# Mutating a nanobody against a sulfur carrier protein

The nanobody covers a surface of strands, loops and a little helix, where hydrophobic side chains lie among charged ones. This surface belongs to the target, the molybdopterin synthase sulfur carrier subunit of Candidatus Marsarchaeota.

Target sequence: MSVEVKGLGWLKNYLGEGKTIKINGRVKLIELITDLFNEKKEAISRIIKDGKISQSVIILLNGSDARLYNDAQTEITDGDQITIIPVVHGG

Starting nanobody: EVQLVESGGGLVQPGGSLTLSCAASGFTDGIDMMAWYRQAPGKKRELVAYIEDGGNTDYMKSVKGRFTISRDNAKNSVYLQMNSLRAEDTAVYYCAAINLALRLVYWGQGTLVTVSS

All structures and binding effects here are computed rather than measured, and may be mistaken. Each design mutates the template, meaning the best nanobody so far. Numbering is sequential along each chain, and residues belong to the nanobody unless assigned to the target.

## Design 1

Glu52 goes to Lys, Tyr59 to Phe, Arg103 to Lys and Leu104 to Tyr. In CDR3, Arg103 hydrogen-bonds to the target's Gln55 backbone and lies against target Gln55, Ile58, Arg67 and Val87. Tyr59 grazes target Lys6; the others lack stable contacts. Does this set improve predicted binding, or is it a liability?

Result: It is a severe liability. No reliable binding arrangement emerges. Losing arginine's contacts is a plausible cause, but no mutation is isolated.

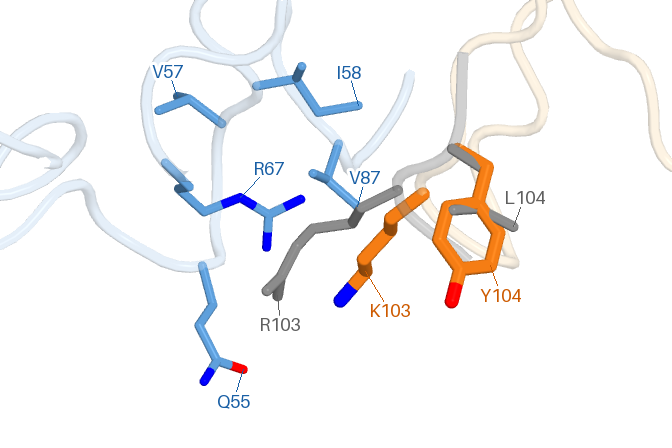
Arg103 to Lys and Leu104 to Tyr, old side chains gray and new ones orange, with target Gln55, Ile58 and Arg67 in blue. Dashes in these pictures mark polar contacts in a single prediction; a bond that most other predictions lack is treated as absent in the text.

## Design 2

Val105, in CDR3, brushes target Leu60. Is the Val105 to Trp variant predicted to be a poorer binder than the template?

Result: Yes, far poorer. The nanobody cannot be placed with confidence, perhaps because the bulky indole has no room.

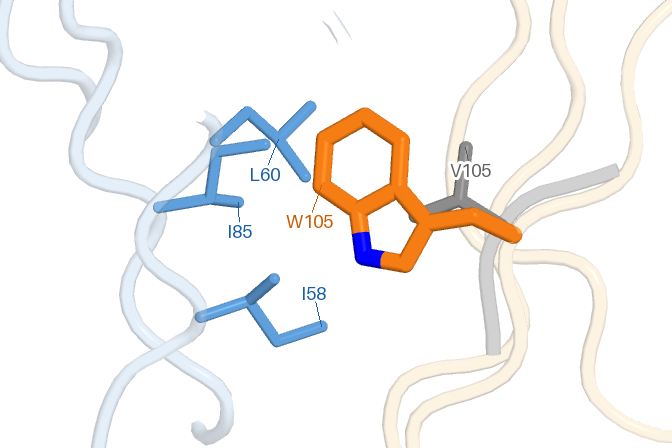
Val105 to Trp, with target Ile58, Leu60 and Ile85.

## Design 3

Glu52 goes to Ser, Asp58 to Thr, Leu100 to Tyr and Arg103 to Tyr. Glu52 has no regular partner, Asp58 forms a salt bridge with target Lys12, Leu100 meets target Val87, and Arg103 bonds to the target backbone. Do these mutations weaken or strengthen predicted binding?

Result: They weaken it greatly, leaving the complex uncertain. Three contacting side chains change together, so the blame cannot be divided.

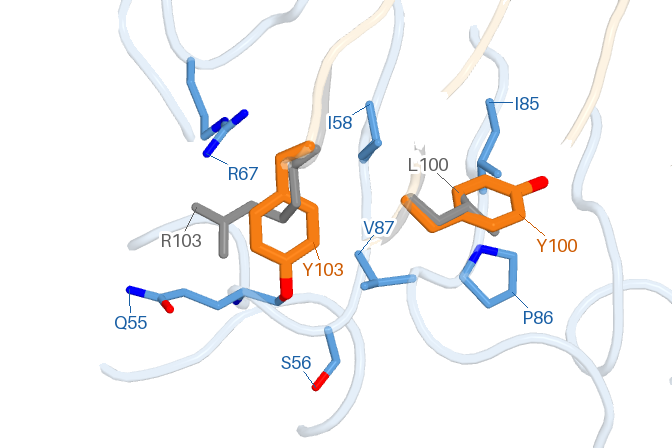
Arg103 to Tyr and Leu100 to Tyr, with target Gln55, Ile58 and Val87.

## Design 4

Asn99, in CDR3, makes no lasting target contact. If Asn99 were mutated to Ser, would predicted binding suffer?

Result: No, it would hold steady, and the template stays. Serine also finds no partner, which may explain the tolerance. Framework Lys44 adds contacts with target Asp78 and Asp80, without evident benefit.

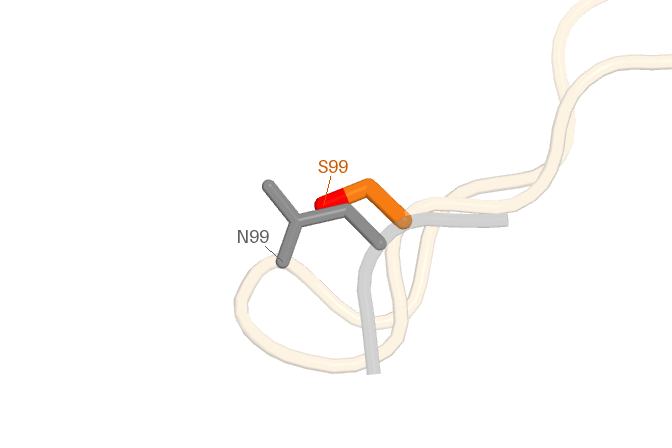
Asn99 to Ser, with no target residue close enough to draw.

## Design 5

Leu100, in CDR3, rests against target Val87. True or false: compared with the template, Leu100 to Glu changes predicted binding very little.

Result: False; predicted binding deteriorates. Glutamate still reaches target Val87, and Lys44 gains a bond to the target's Asp78 backbone. A carboxylate probably pays for shedding water beside a nonpolar side chain.

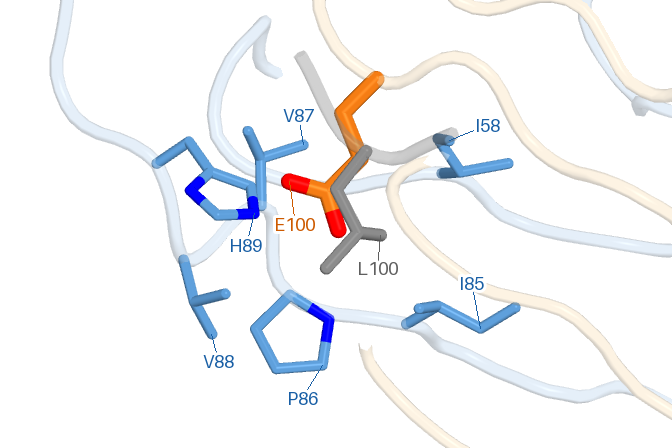
Leu100 to Glu, with target Ile85, Pro86 and Val87.

## Design 6

Met34 goes to Ile, Gly54 to Ser, Asn99 to Ser and Ala101 to Arg. These positions span all three CDRs, and none consistently touches the target. Does the combination improve predicted binding, or is it a liability?

Result: Neither; it is neutral and is not kept. Ser99 skims target Ile58, while Leu100 shifts from target Val87 to target Ile85, apparently an even hydrophobic trade.

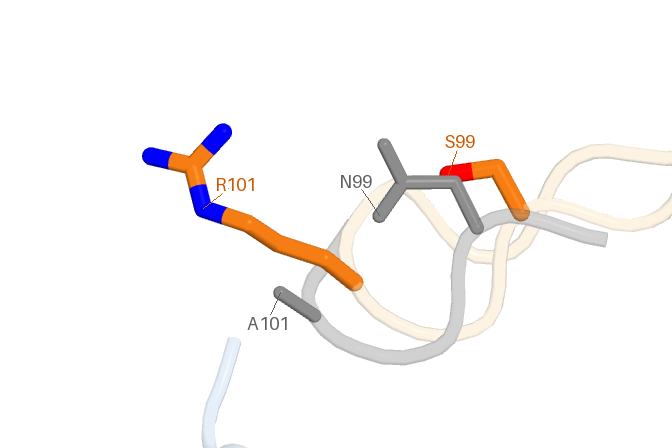
Asn99 to Ser and Ala101 to Arg, with no target residue in range.

## Design 7

Arg103 bonds to the target's Gln55 backbone but sits near another positive charge, target Arg67. Is the Arg103 to Ile variant expected to bind more poorly than the template?

Result: Yes, much more poorly, with no dependable placement. Isoleucine removes the repulsion, but its short, branched side chain probably sacrifices reach as well as hydrogen bonding.

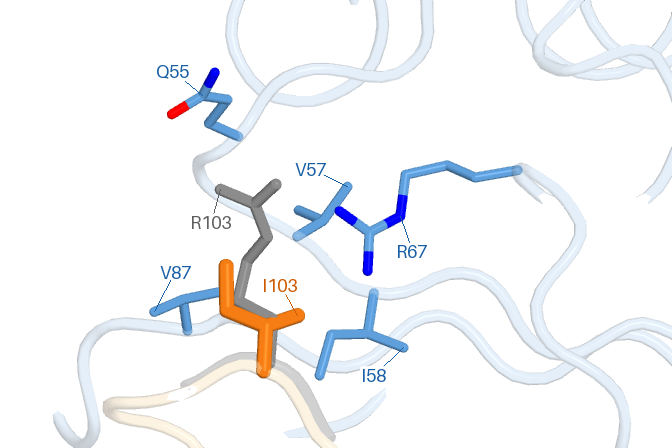
Arg103 to Ile, with target Gln55, Ile58 and Arg67.

## Design 8

Met33 goes to Tyr, Tyr50 to Trp, Asp58 to Tyr and Ile98 to Leu. Met33 covers target Leu8 and Ile85, Tyr50 contacts target Leu8 and Lys12, Asp58 pairs with that lysine, and Ile98 grazes target Ile58 and Ile85. Does this set weaken or strengthen modelled binding?

Result: It weakens it sharply, and the new contacts cannot be trusted. Larger aromatics may crowd the interface, and the salt bridge is forfeited.

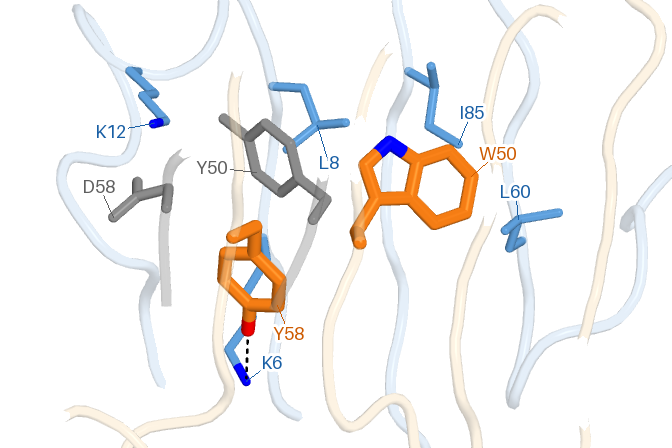
Tyr50 to Trp and Asp58 to Tyr, with target Lys6, Leu8 and Lys12.

## Design 9

Asp58, in CDR2, forms the salt bridge with target Lys12. If Asp58 were mutated to Ile, would predicted binding suffer?

Result: Yes, badly. No convincing complex forms in the prediction. This lone mutation suggests that the target's lysine needs the compensating charge, which a hydrocarbon cannot supply.

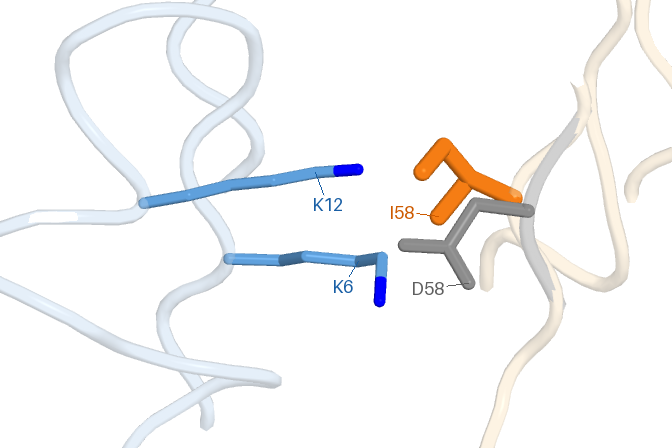
Asp58 to Ile, with target Lys6 and Lys12.

## Design 10

Asp32, in CDR1, has no stable target contact. True or false: Asp32 to Asn changes the template's predicted binding very little.

Result: False; predicted binding improves, and this becomes the template. Asparagine keeps the shape and removes a negative charge. It has no steady partner either, so contacts do not explain the gain.

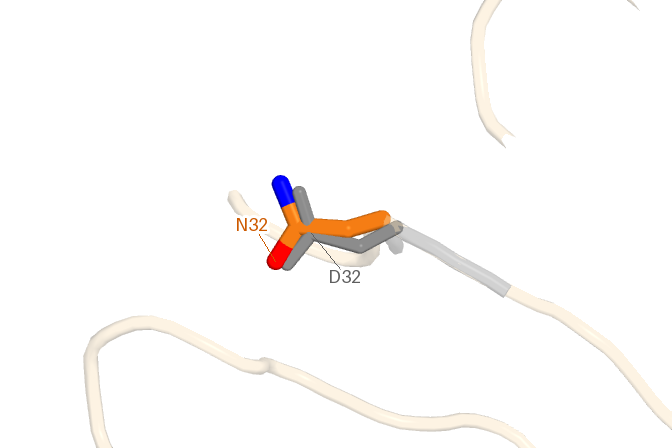
Asp32 to Asn, with no target residue near enough to show.

## Design 11

Asp53, in CDR2, also lacks a regular target partner. Does Asp53 to Asn improve predicted binding, or is it a liability?

Result: It is a liability. Asn53 remains unengaged and Lys44 newly touches target Gly79, neither of which accounts for the loss.

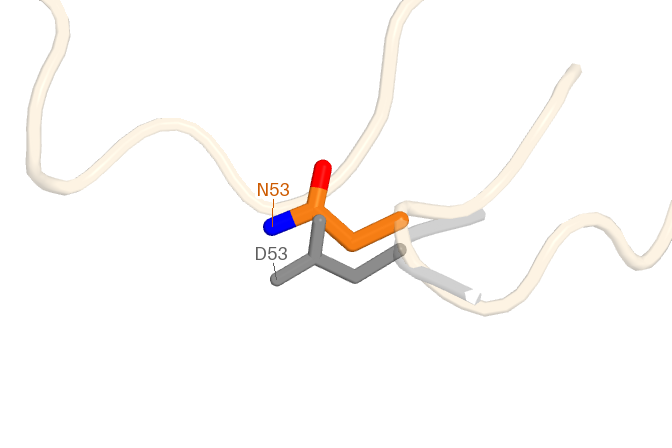
Asp53 to Asn, with no target residue in range.

## Design 12

Tyr50, in CDR2, leans on target Leu8 and hydrogen-bonds to target Lys12. Is the Tyr50 to Val variant predicted to be a poorer binder than the template?

Result: No, it is a better one, and becomes the template. Valine gives up the hydrogen bond but still meets target Leu8, as Asp58 now does. The Tyr59 backbone gains a hydrogen bond to target Lys6, and Lys44 one to target Thr77. The smaller side chain may let CDR2 settle closer.

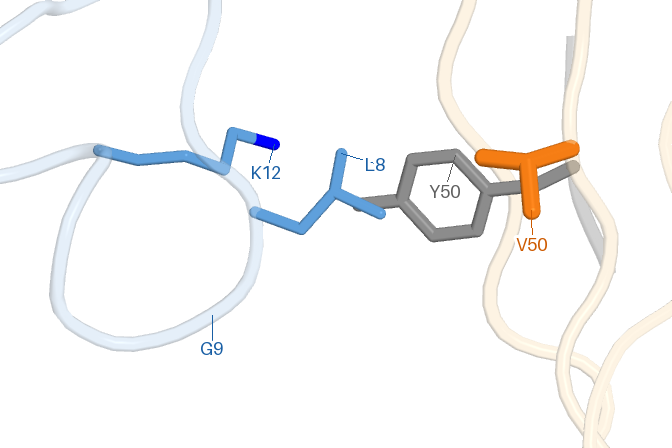
Tyr50 to Val, with target Leu8, Gly9 and Lys12.

## Design 13

With Val50 in place, Asp53 still makes no lasting target contact. Does Asp53 to Asn now weaken or strengthen predicted binding?

Result: Neither; it is steady, and the template stays. Asn53 again finds no partner. The contrast with design 11 suggests dependence on the surrounding sequence, or variability in the prediction.

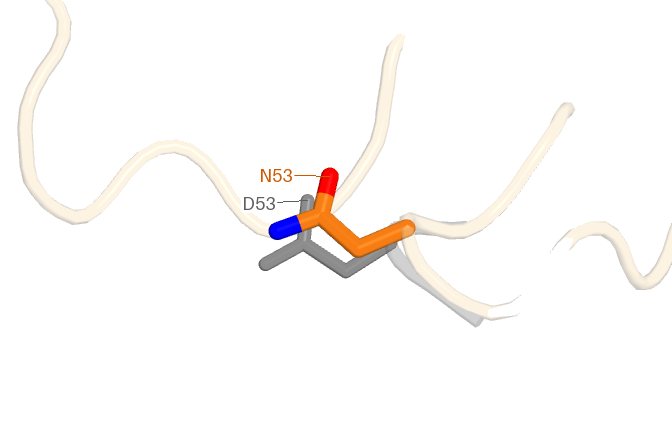
Asp53 to Asn, with no target residue close enough to draw.

## Design 14

Arg103 now hydrogen-bonds to the backbone of target Gln55 and Val57, and lies against target Gln55, Ile58 and Arg67. If Arg103 were mutated to Met, would computed binding suffer?

Result: Yes, it would. Methionine retains contact with target Ile58 and Arg67 but loses the hydrogen bonds. Those bonds seem worth more than relief from charge repulsion.

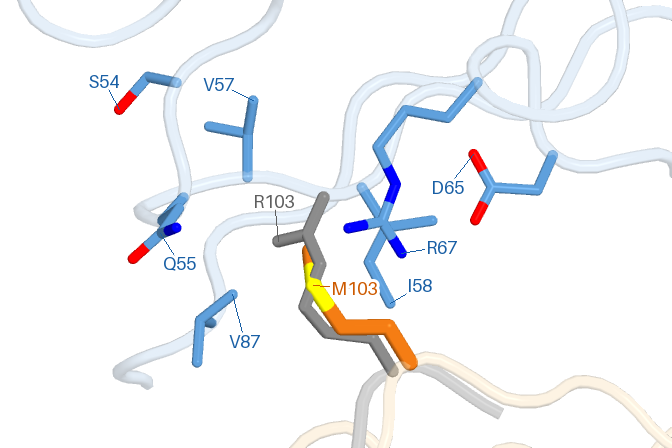
Arg103 to Met, with target Gln55, Val57, Ile58 and Arg67.

## Design 15

Met34 goes to Ile, Asp53 to Asn, Asn99 to Ser and Ala101 to Arg. None of the old residues steadily engages the target. True or false: together they change the template's predicted binding very little.

Result: False; predicted binding improves, and all four enter the template. Only Ser99 reaches the target, lightly, at its Ile58. In the framework, Lys44 gains contacts with target Asp78 and Asp80, and Arg45 bonds to the target's Asn62 backbone. The benefit may be indirect, and no single mutation can claim it.

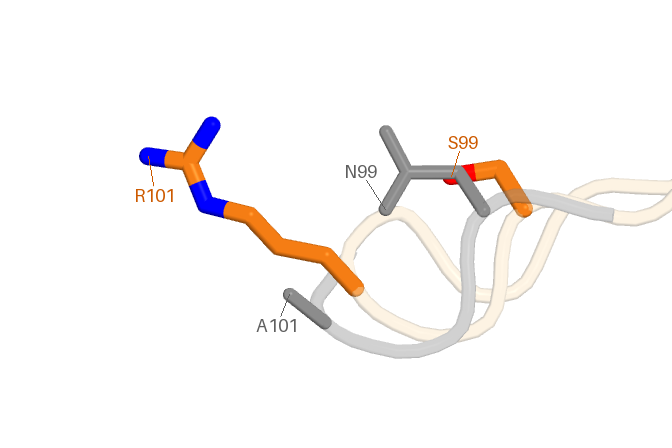
Asn99 to Ser and Ala101 to Arg, with no target residue near enough to show.

## Design 16

Asp58 goes to Tyr, Ile98 to Leu, Ser99 to Asp and Val105 to Ile. Asp58 now forms salt bridges with target Lys6 and Lys12, and Val105 rests on target Leu60. Ile98 brushes target Leu60 and Ile85, and Ser99 target Ile58. Does this set improve predicted binding, or is it a liability?

Result: It is a major liability, leaving no credible binding arrangement. Loss of the aspartate would fit design 9, although the CDR3 mutations may contribute.

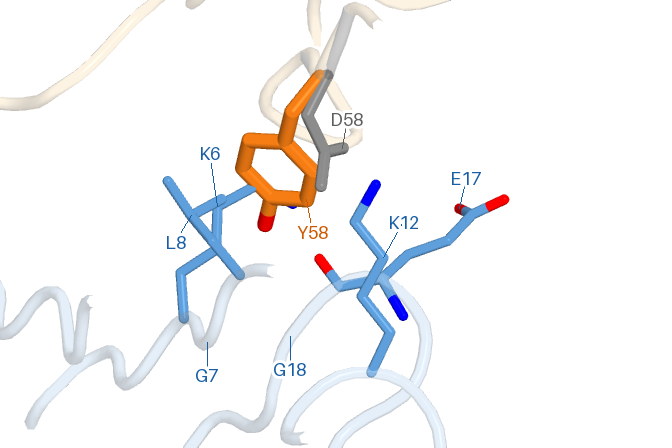
Asp58 to Tyr, with target Lys6, Leu8 and Lys12.

## Design 17

Leu104, in CDR3, has no persistent target contact. Is the Leu104 to Val variant predicted to be a poorer binder than the template?

Result: No, an equivalent one, and the template stays. Valine does not engage the target either, which probably explains the indifference.

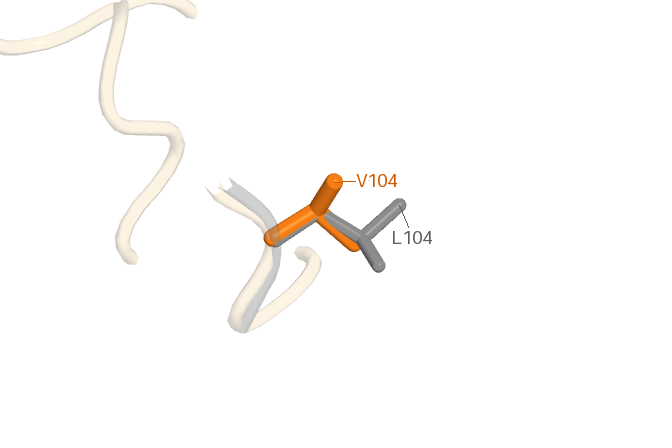
Leu104 to Val, with no target residue in range.

## What this target wants

The best nanobody is design 15, predicted to bind far better than the start, with a confidently modelled interface. It carries Asp32 to Asn, Met34 to Ile, Tyr50 to Val, Asp53 to Asn, Asn99 to Ser and Ala101 to Arg.

Final sequence: EVQLVESGGGLVQPGGSLTLSCAASGFTDGINMIAWYRQAPGKKRELVAVIENGGNTDYMKSVKGRFTISRDNAKNSVYLQMNSLRAEDTAVYYCAAISLRLRLVYWGQGTLVTVSS

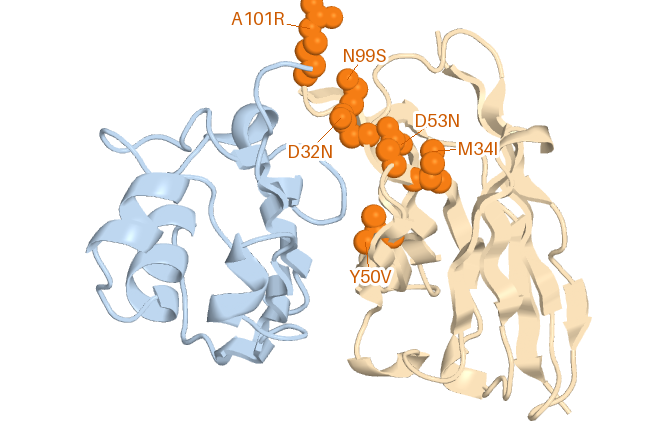
The final complex, target pale blue and nanobody pale orange, with side chains that differ from the start as orange spheres.

The predictions favor two polar anchors: aspartate at 58, facing target Lys6 and Lys12, and arginine at 103, reaching the target backbone at Val57. They favor moderately sized nonpolar side chains over the hydrophobic surface: Met33 on target Leu8 and Ile85, Val50 on target Leu8, Leu100 on target Val87 and Val105 on target Leu60.

The framework also takes part, though no mutation tests it. Lys44 pairs with target Asp80 and Lys64 with target Glu17, while Tyr37 and Trp107 cover target Gly63.

The predictions argue against replacing either anchor, putting glutamate at 100 or putting tryptophan at 105. Positions without target contacts can help or hurt, so avoid assuming that they are silent.